# Reshaping a minibinder against a PadR family regulator

The binder covered a mixed surface on its target, a PadR family transcriptional regulator from Micrococcales. Strands rich in arginine and lysine lay beside helices that exposed tyrosine rings, an aspartate and a stretch of small or nonpolar side chains. The 87-residue minibinder met this surface mainly through its second and fourth helices.

Target sequence: MVLGFLPLALRGIGSLRVHIDKDLVAASATPLVLGILADGDLHGYAILKRVGELSQGRMQWTDGMLYPLLHRLERNGWVCAEWGVSDAGRKRKHYALTASGREALVQRQAQWDVVADALRQVWNTLQAPGTAGAWA

Starting binder sequence: DELEFELDFDGEELFDINEEIYDYVFELKEKTGEESLDEFRDDELYEYILLFFFERGGEDSPFNIELALFFFERFRDEFREFYELLQ

Computed backbone of the complex, before any changes:
């Protein structure tokens, strides 16, 4: 058997755990949750799962990170919540994005687009052969 | 061992229980009238979690005390992590 069996995903972004510094988690947590809820109402556990899915498992939030954030977003008026009952009979909250939360999301999307584009341009320059001379 | 097994909730079940406890604890904190609703002392947090289980399971149950301790230790550590993230 001669083939290198490690697929690109195992050697690329999708195969490695990346530790996210707390500054980056704090800066992205609110727009991430608001963005998830913009796509549809969810109960809290579904939001947690969606964060993992969107990051391809590279961002692993805990219960303790999400609950206080959702409570703060509710206090800010950016999400609203309603108690319901799960299939197993447990109480659970269902969260929805409010009009004020949608406005906050739009503002954060615009700001993050600027930051992400600037960073990506710089990082692409570092990886591209032949561009180093343009900086000297 | 058997108590440890009984406290081994699945992830969705634990999430739902934590959500209910958090909501109750914040409600009690709001009733204090304190300026900071996001900061709890350890004795305050434990007392609120203990009250949650006593209201639902009765005050005389050693199992409720063990549940309260289990969730207190988890919440104390999670609150520190969350507070550091949000500054």
């Amino acid at each position: 058997m001669v083939l290198g069996f490690l697929p690109l995903a195992l050697r690329g972004i999708g195969s490695l755990r990346v530790h996210i510094d707390k500054d980056l988690v704090a800066a992205s947590a609110t727009p991430l949750v608001l963005g998830i809820l913009a796509d549809g109402d969810l109960h809290g556990y579904a939001i947690l799962k969606r964060v993992g899915e969107l990051s391809q498992g590279r961002m692993q939030w805990t219960d303790g990170m999400l609950y206080p954030l959702l409570h703060r977003l509710e206090r800010n008026g950016w999400v609203c919540a309603e108690w319901g009952v799960s299939d197993a009979g447990r109480k659970r909250k269902h969260y929805a994005l409010t009009a004020s939360g949608r406005e906050a999301l739009v503002q954060r999307q615009a700001q993050w687009d600027v930051v992400a584009d600037a960073l990506r341009q710089v990082w692409n320059t570092l990886q591209a052969p032949g561009t180093a001379g343009a900086w000297a | 061992d058997e108590l440890e097994f009984e406290l081994d909730f699945d992830g969705e079940e634990l999430f739902d229980i934590n959500e209910e406890i958090y909501d109750y604890v914040f409600e009690l904190k709001e009733k204090t009238g304190e300026e900071s609703l996001d900061e709890f002392r350890d004795d305050e947090l434990y007392e609120y979690i203990l009250l949650f289980f006593f209201e639902r399971g009765g005050e005389d149950s050693p199992f409720n005390i063990e549940l309260a301790l289990f969730f207190f230790e988890r919440f104390r550590d999670e609150f520190r992590e969350f507070y550091e993230l949000l500054q």

All structures and outcomes here were computed rather than measured, with each effect judged by comparing predicted interfaces.

## Helix 2 along the target's helices and strands

The first design combined G11E, F15H and G57E, and according to the prediction it bound the target better than the starting binder. In helix 2, F15 had rested against the target's G44, Y45, L48, D63, L66 and Y67. The smaller H15 kept Y45, L48 and D63, gave up a backbone hydrogen bond to Y67 and formed a hydrogen bond to D63. E11 leaned on the target's Y45, which glycine had only grazed, while position 57 made no lasting contact. A polar ring plausibly suited the nearby aspartate, though no mutation was tested alone. All three were carried forward.

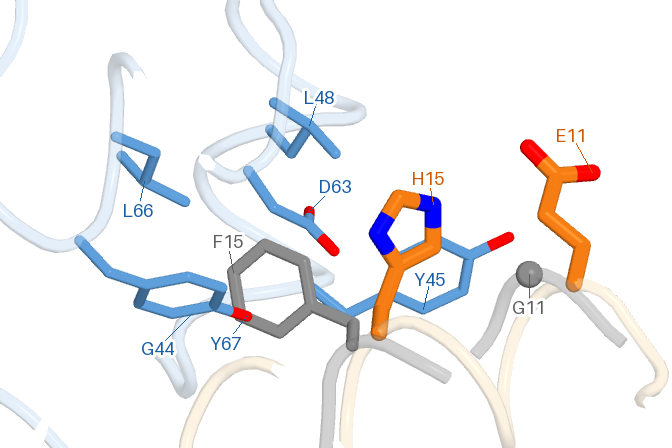
F15H and G11E, with old side chains in gray, new ones in orange and target residues, including Y45, D63 and Y67, in blue. These views use one predicted model apiece and draw its polar contacts as dashes; the discussion ignores those that don't recur across predictions.

Next came E13L, E19P and Q87R, and the complex was predicted to hold far less tightly than with the best design so far. E13 had touched the target's R90, Q87 had brushed R72, and E19 had hydrogen-bonded to Y95 and the backbone of K93. The variant could not be placed reliably, so its contacts were unknown. Proline lacks the amide hydrogen a helix relies on, which made distortion of helix 2 a reasonable suspicion. The mutations were dropped.

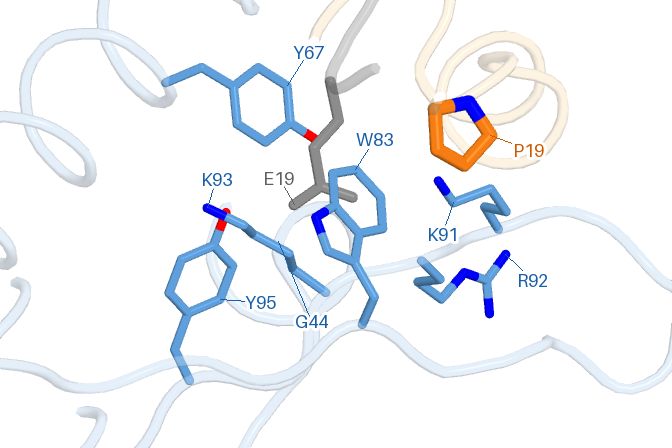
E19P, with the variant overlaid on the earlier design's pose, near the target's Y67, K93 and Y95.

## Helix 4 near the start of the target chain

L85I, compared with the best design so far, produced tighter predicted binding. Leucine, near the end of helix 4, had reached only the target's K22, whereas isoleucine also met V25 and A26. Nearby, the binder's E84 gained a salt bridge to the target's K22 as E81 lost touch with it, and the binder's L86 reached the target's L69. Isoleucine branches closer to the backbone, and that shape apparently fitted these small nonpolar residues better. L85I was kept.

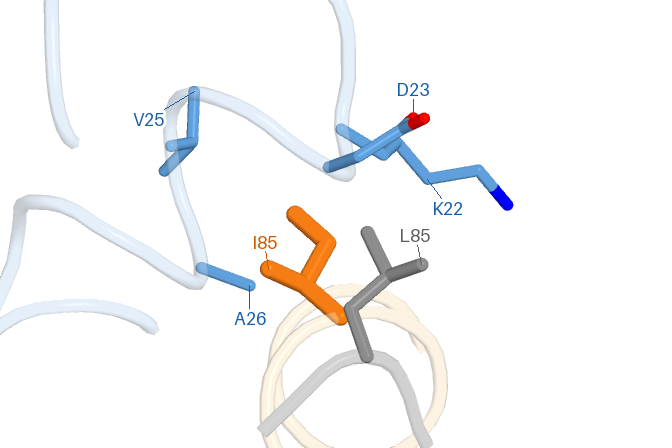
L85I beside the target's K22, V25 and A26.

## Helix 2 facing the target's Y45, D63 and Y67

Y22F reduced predicted engagement of the target relative to the best design so far. Both rings lay against the target's D63, G64, Y67 and P68, and the deleted hydroxyl had shown no hydrogen bond to the target. Elsewhere, the binder's I85 lost the target's V25, while its D16 and E78 gained packing. These contacts offered no clear explanation, and tyrosine stayed.

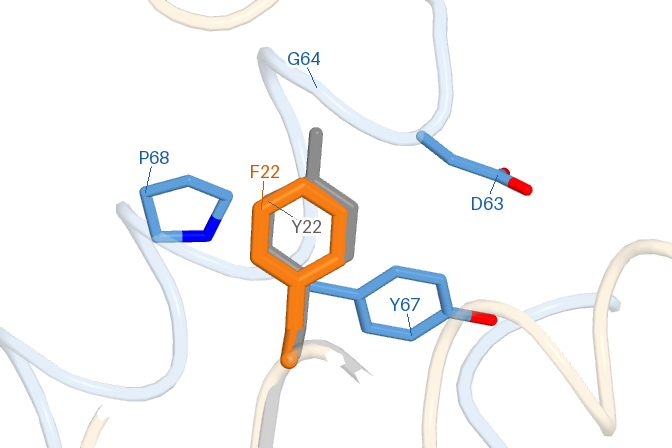
Y22F among the target's D63, G64, Y67 and P68.

The design with E13H and Y22H was predicted to bind far worse than the best design so far. H13 touched the target's R90 as glutamate had, but H22 kept only Y67 and P68, letting go of D63 and G64. The smaller, more polar ring may have covered this patch poorly, and removing a negative charge beside an arginine may have added to the cost. Neither mutation was retained.

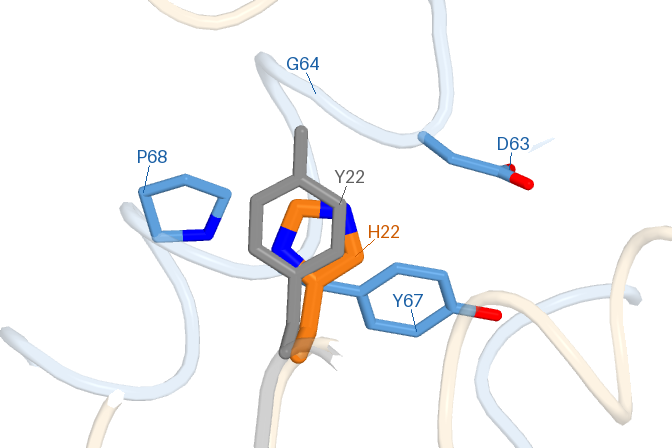
Y22H with the target's D63, G64, Y67 and P68.

With E11Y alone, the modelled complex was less tightly bound than that of the best design so far. Tyrosine rested on the target's Y45 just as glutamate had, so the contacts left the loss unexplained. Offering one aromatic ring to another was not enough, and E11 remained.

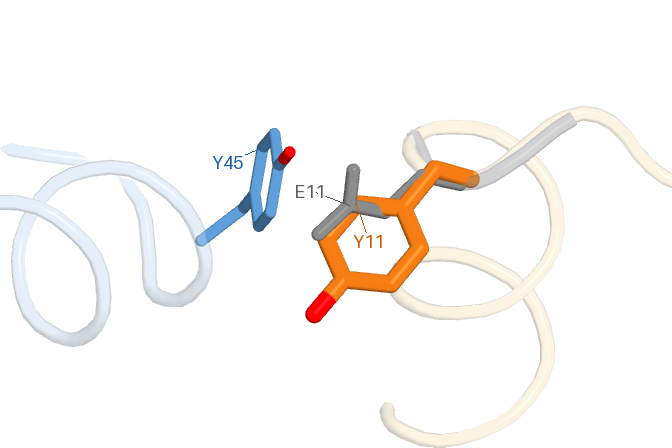
E11Y next to the target's Y45.

Pairing E11D with Y22F gave looser computed binding than the best design so far. Aspartate, one carbon shorter than glutamate, scarcely reached the target's Y45, while F22 kept the same partners as tyrosine. Because Y22F had already been unfavorable alone in this background, the loss could not be pinned on the shorter acid. Both were set aside.

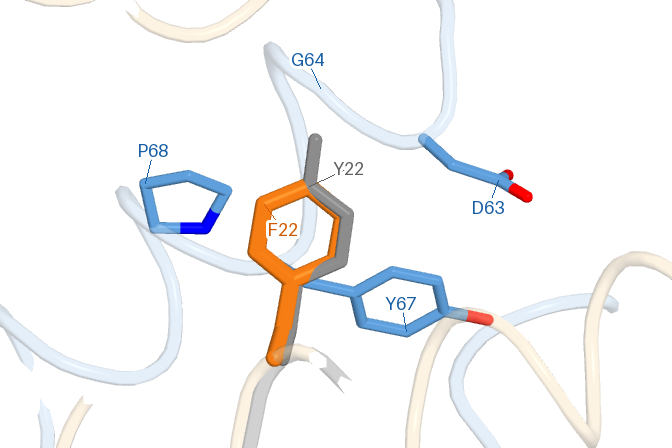
Y22F, from the design that also carried E11D, against the target's D63, G64, Y67 and P68.

N18K and N64A together greatly reduced predicted engagement relative to the best design so far. N18 had hydrogen-bonded to the target's D63, and lysine replaced that bond with a salt bridge. Binder position 64, in helix 4, had no stable contact before or after. The new charge pair may not have repaid the cost of ordering a flexible lysine and stripping its water, or N64A may have disturbed the binder itself. Both asparagines stayed.

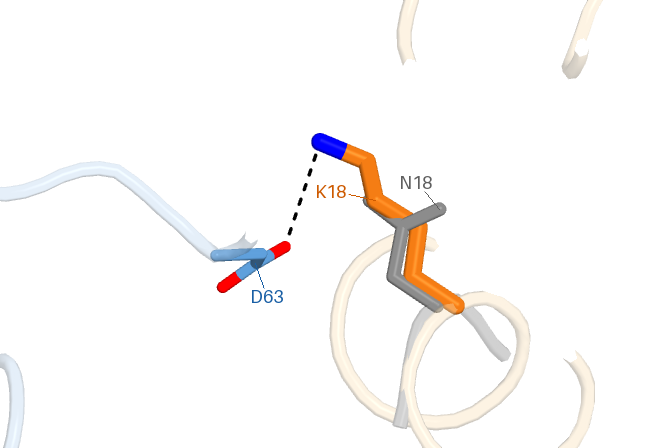
N18K beside the target's D63.

## Helix 4 over the target's nonpolar patch

A design carrying E30L, F82V and I85F bound worse, by the prediction, than the best design so far. L30 traded a hydrogen bond with the target's H71 for contact with R75. F82 had covered the target's M65, P68 and L69, but valine reached only G64 and P68. F85 met the target's A26 and A29 while leaving K22 and V25, and the binder's L86 lost its hold on A26, M65 and L69. Moving the bulk along helix 4 seemed to unsettle its fit, although the three effects could not be separated. None was kept.

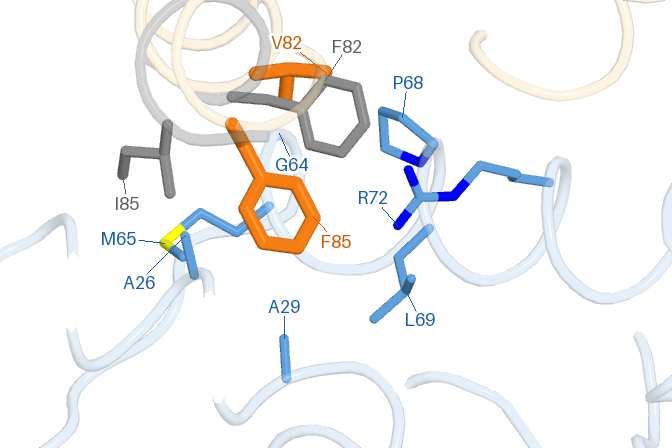
I85F and F82V with target residues including A26, A29, M65, P68 and L69.

With F79L and L86F, the complex was predicted to hold more tightly than with the best design so far. L79 preserved the contact with the target's P68. F86 retained the target's A26, M65 and L69 and added A29, while the binder's E78 shifted from the target's T62 to G64. Alanines leave room for a large neighbor, so the ring may have filled space that leucine could not. Both mutations went forward, with the credit shared.

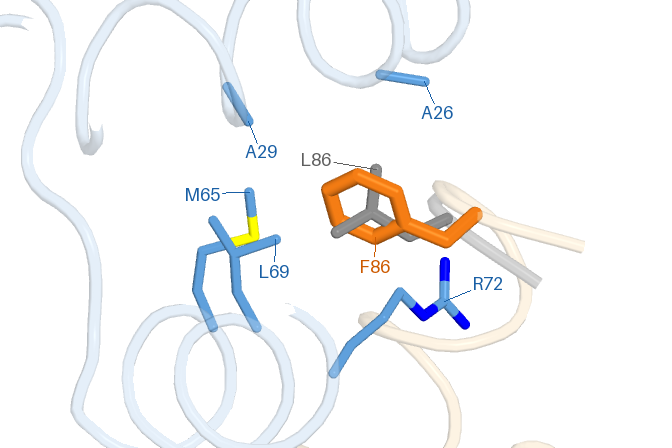
L86F among the target's A26, A29, M65, L69 and R72.

## The length of helix 2 and the following loop

E11S with E13I produced predicted binding about equivalent to that of the best design so far. By this stage E11 only skimmed the target's Y45, as did serine, and isoleucine took over the contact with the target's R90. Neither negative charge appeared essential here, but the pair offered no advantage and was not adopted.

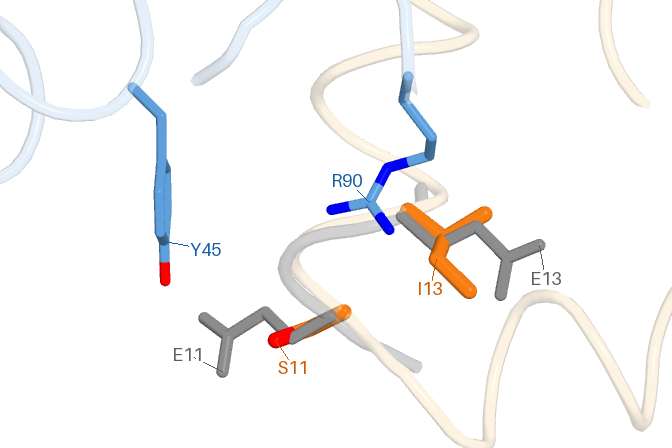
E13I and E11S near the target's R90 and Y45.

The computed effect of Y22N with E30Q was a large drop in engagement from the best design so far. N22 touched only the target's Y67, losing G64 and P68. E30 had made a hydrogen bond to the target's H71 and a salt bridge to R75, whereas neutral glutamine merely brushed H71. Losing the broad ring, the charge pair or both could have accounted for the result, and the design was discarded.

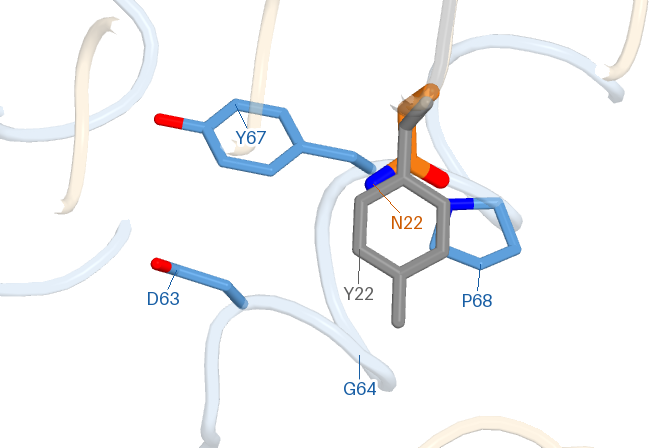
Y22N facing the target's D63, G64, Y67 and P68.

The next design joined Y22F to D38Y and was predicted to bind better than the best design so far. D38, in the loop after helix 2, had made no lasting contact. Y38 lay against the target's P68, H71 and R72, hydrogen-bonding to H71 and the backbone of R72. F22 touched the target's D63, G64 and Y67 but no longer P68, and the binder's F86 gained a backbone hydrogen bond to R72.

Tyrosine can both cover a surface and form polar bonds. Since Y22F alone had been unfavorable earlier, D38Y was the likelier source of the gain, but it was never isolated and the background had changed. Both were carried forward.

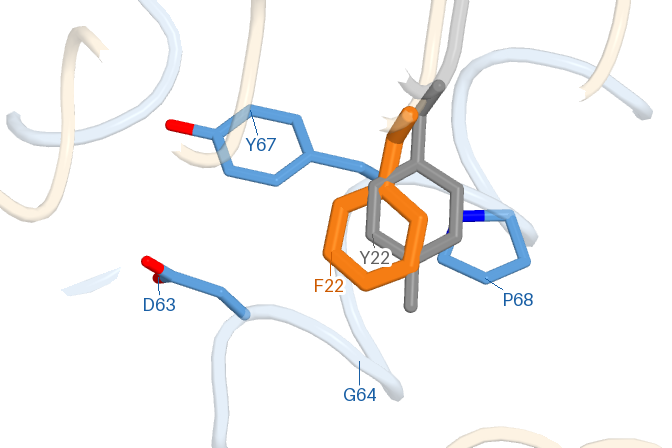
Y22F, from the design that also carried D38Y, beside the target's D63, G64, Y67 and P68.

## The loop and helix 4 near the target's R72 and R75

With L37E, I85L and F86L, the modelled complex held less tightly than with the best design so far. E37 turned a packing contact with the target's R75 into a salt bridge. L85, however, kept only the target's K22, and L86 barely reached R72, giving up phenylalanine's contacts with A26, A29, M65 and L69 and its backbone hydrogen bond. The lost nonpolar packing probably outweighed any benefit of the charge pair, in keeping with the earlier result for L85I. The mutations were dropped.

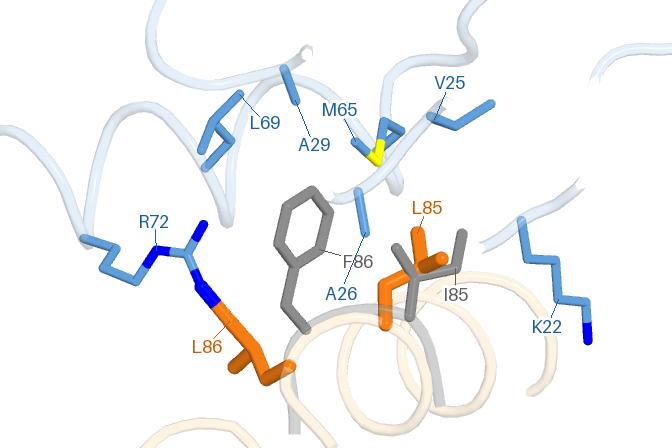
F86L and I85L with target residues including K22, V25, A26, M65 and R72.

L69D and F82W in the binder gave much the same predicted binding as the best design so far. Binder position 69 made no steady contact either way. W82 kept the target's M65, P68 and L69, added R72 and hydrogen-bonded to the backbone of M65. Meanwhile the binder's E78, L79 and F86 lost touch with the target's T62, P68 and L69, respectively. The larger ring may have gained its contacts at its neighbors' expense, and the pair was not taken up.

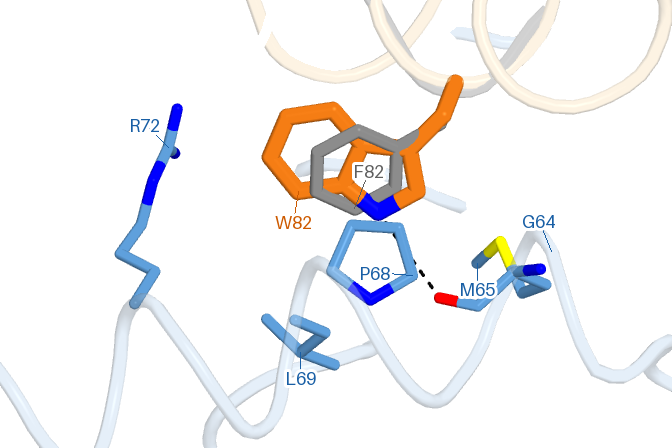
F82W against the target's G64, M65, P68, L69 and R72.

## Helix 2 at the target's strands

E19S, E47S and L69D left predicted engagement comparable to that of the best design so far. Binder positions 47 and 69 had no stable contact with the target. S19 still touched the target's Y67 but lost the packing on K93 and the hydrogen bonds to its backbone and to Y95. Those bonds may have been worth little more than bonds to water, unless the other mutations masked a cost. None of the three was adopted.

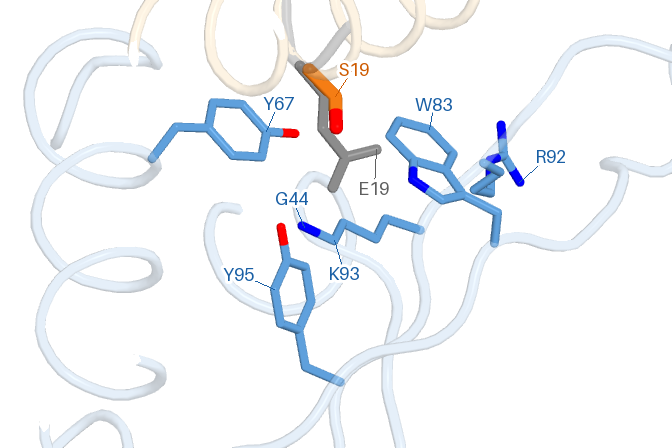
E19S near target residues including Y67, K93 and Y95.

## The whole interface

The overall best design carried G11E, F15H, Y22F, D38Y, G57E, F79L, L85I and L86F. It was predicted to bind far better than the starting binder, and its interface was modelled with confidence.

Final binder sequence: DELEFELDFDEEELHDINEEIFDYVFELKEKTGEESLYEFRDDELYEYILLFFFEREGEDSPFNIELALFFFERFRDELREFYEIFQ

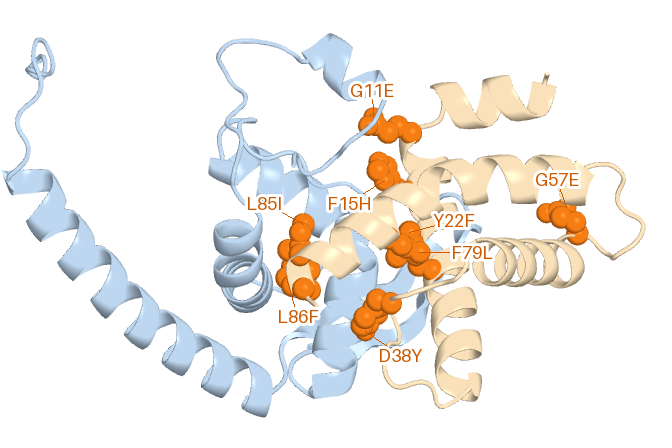
The whole final complex, with the target in pale blue, the binder in pale orange and side chains that differ from the start as orange spheres.

## What this target wants from a binder

On helix 4, the predictions favored closely fitted nonpolar side chains: isoleucine at 85 against the target's K22, V25 and A26, and aromatic rings at 82 and 86 over its M65 and L69. Of these, only I85 was established by a single mutation. In the loop, they favored a design with tyrosine at 38, reaching the target's P68, H71 and R72.

On helix 2, the favored designs placed the hydrogen-bonding H15 and N18 by the target's D63, and a six-membered aromatic ring at 22 over its G64 and Y67. Tyrosine did better there in the only direct comparison, although phenylalanine served alongside Y38. The binder's acidic E12, D16 and D23 paired with the basic strands but were never varied, and its E30 engaged the target's H71 and R75. Binder positions 11, 13 and 19 tolerated some substitutions.

The predictions argued against tyrosine at 11 and leucine at 85. With less certainty, because other mutations accompanied them, they also disfavored proline within helix 2, lysine at 18, smaller polar residues at 22, loss of the acid at 30 and smaller side chains at 82 or 86. A new salt bridge or hydrogen bond was no guarantee of tighter predicted binding, particularly when nearby packing was lost.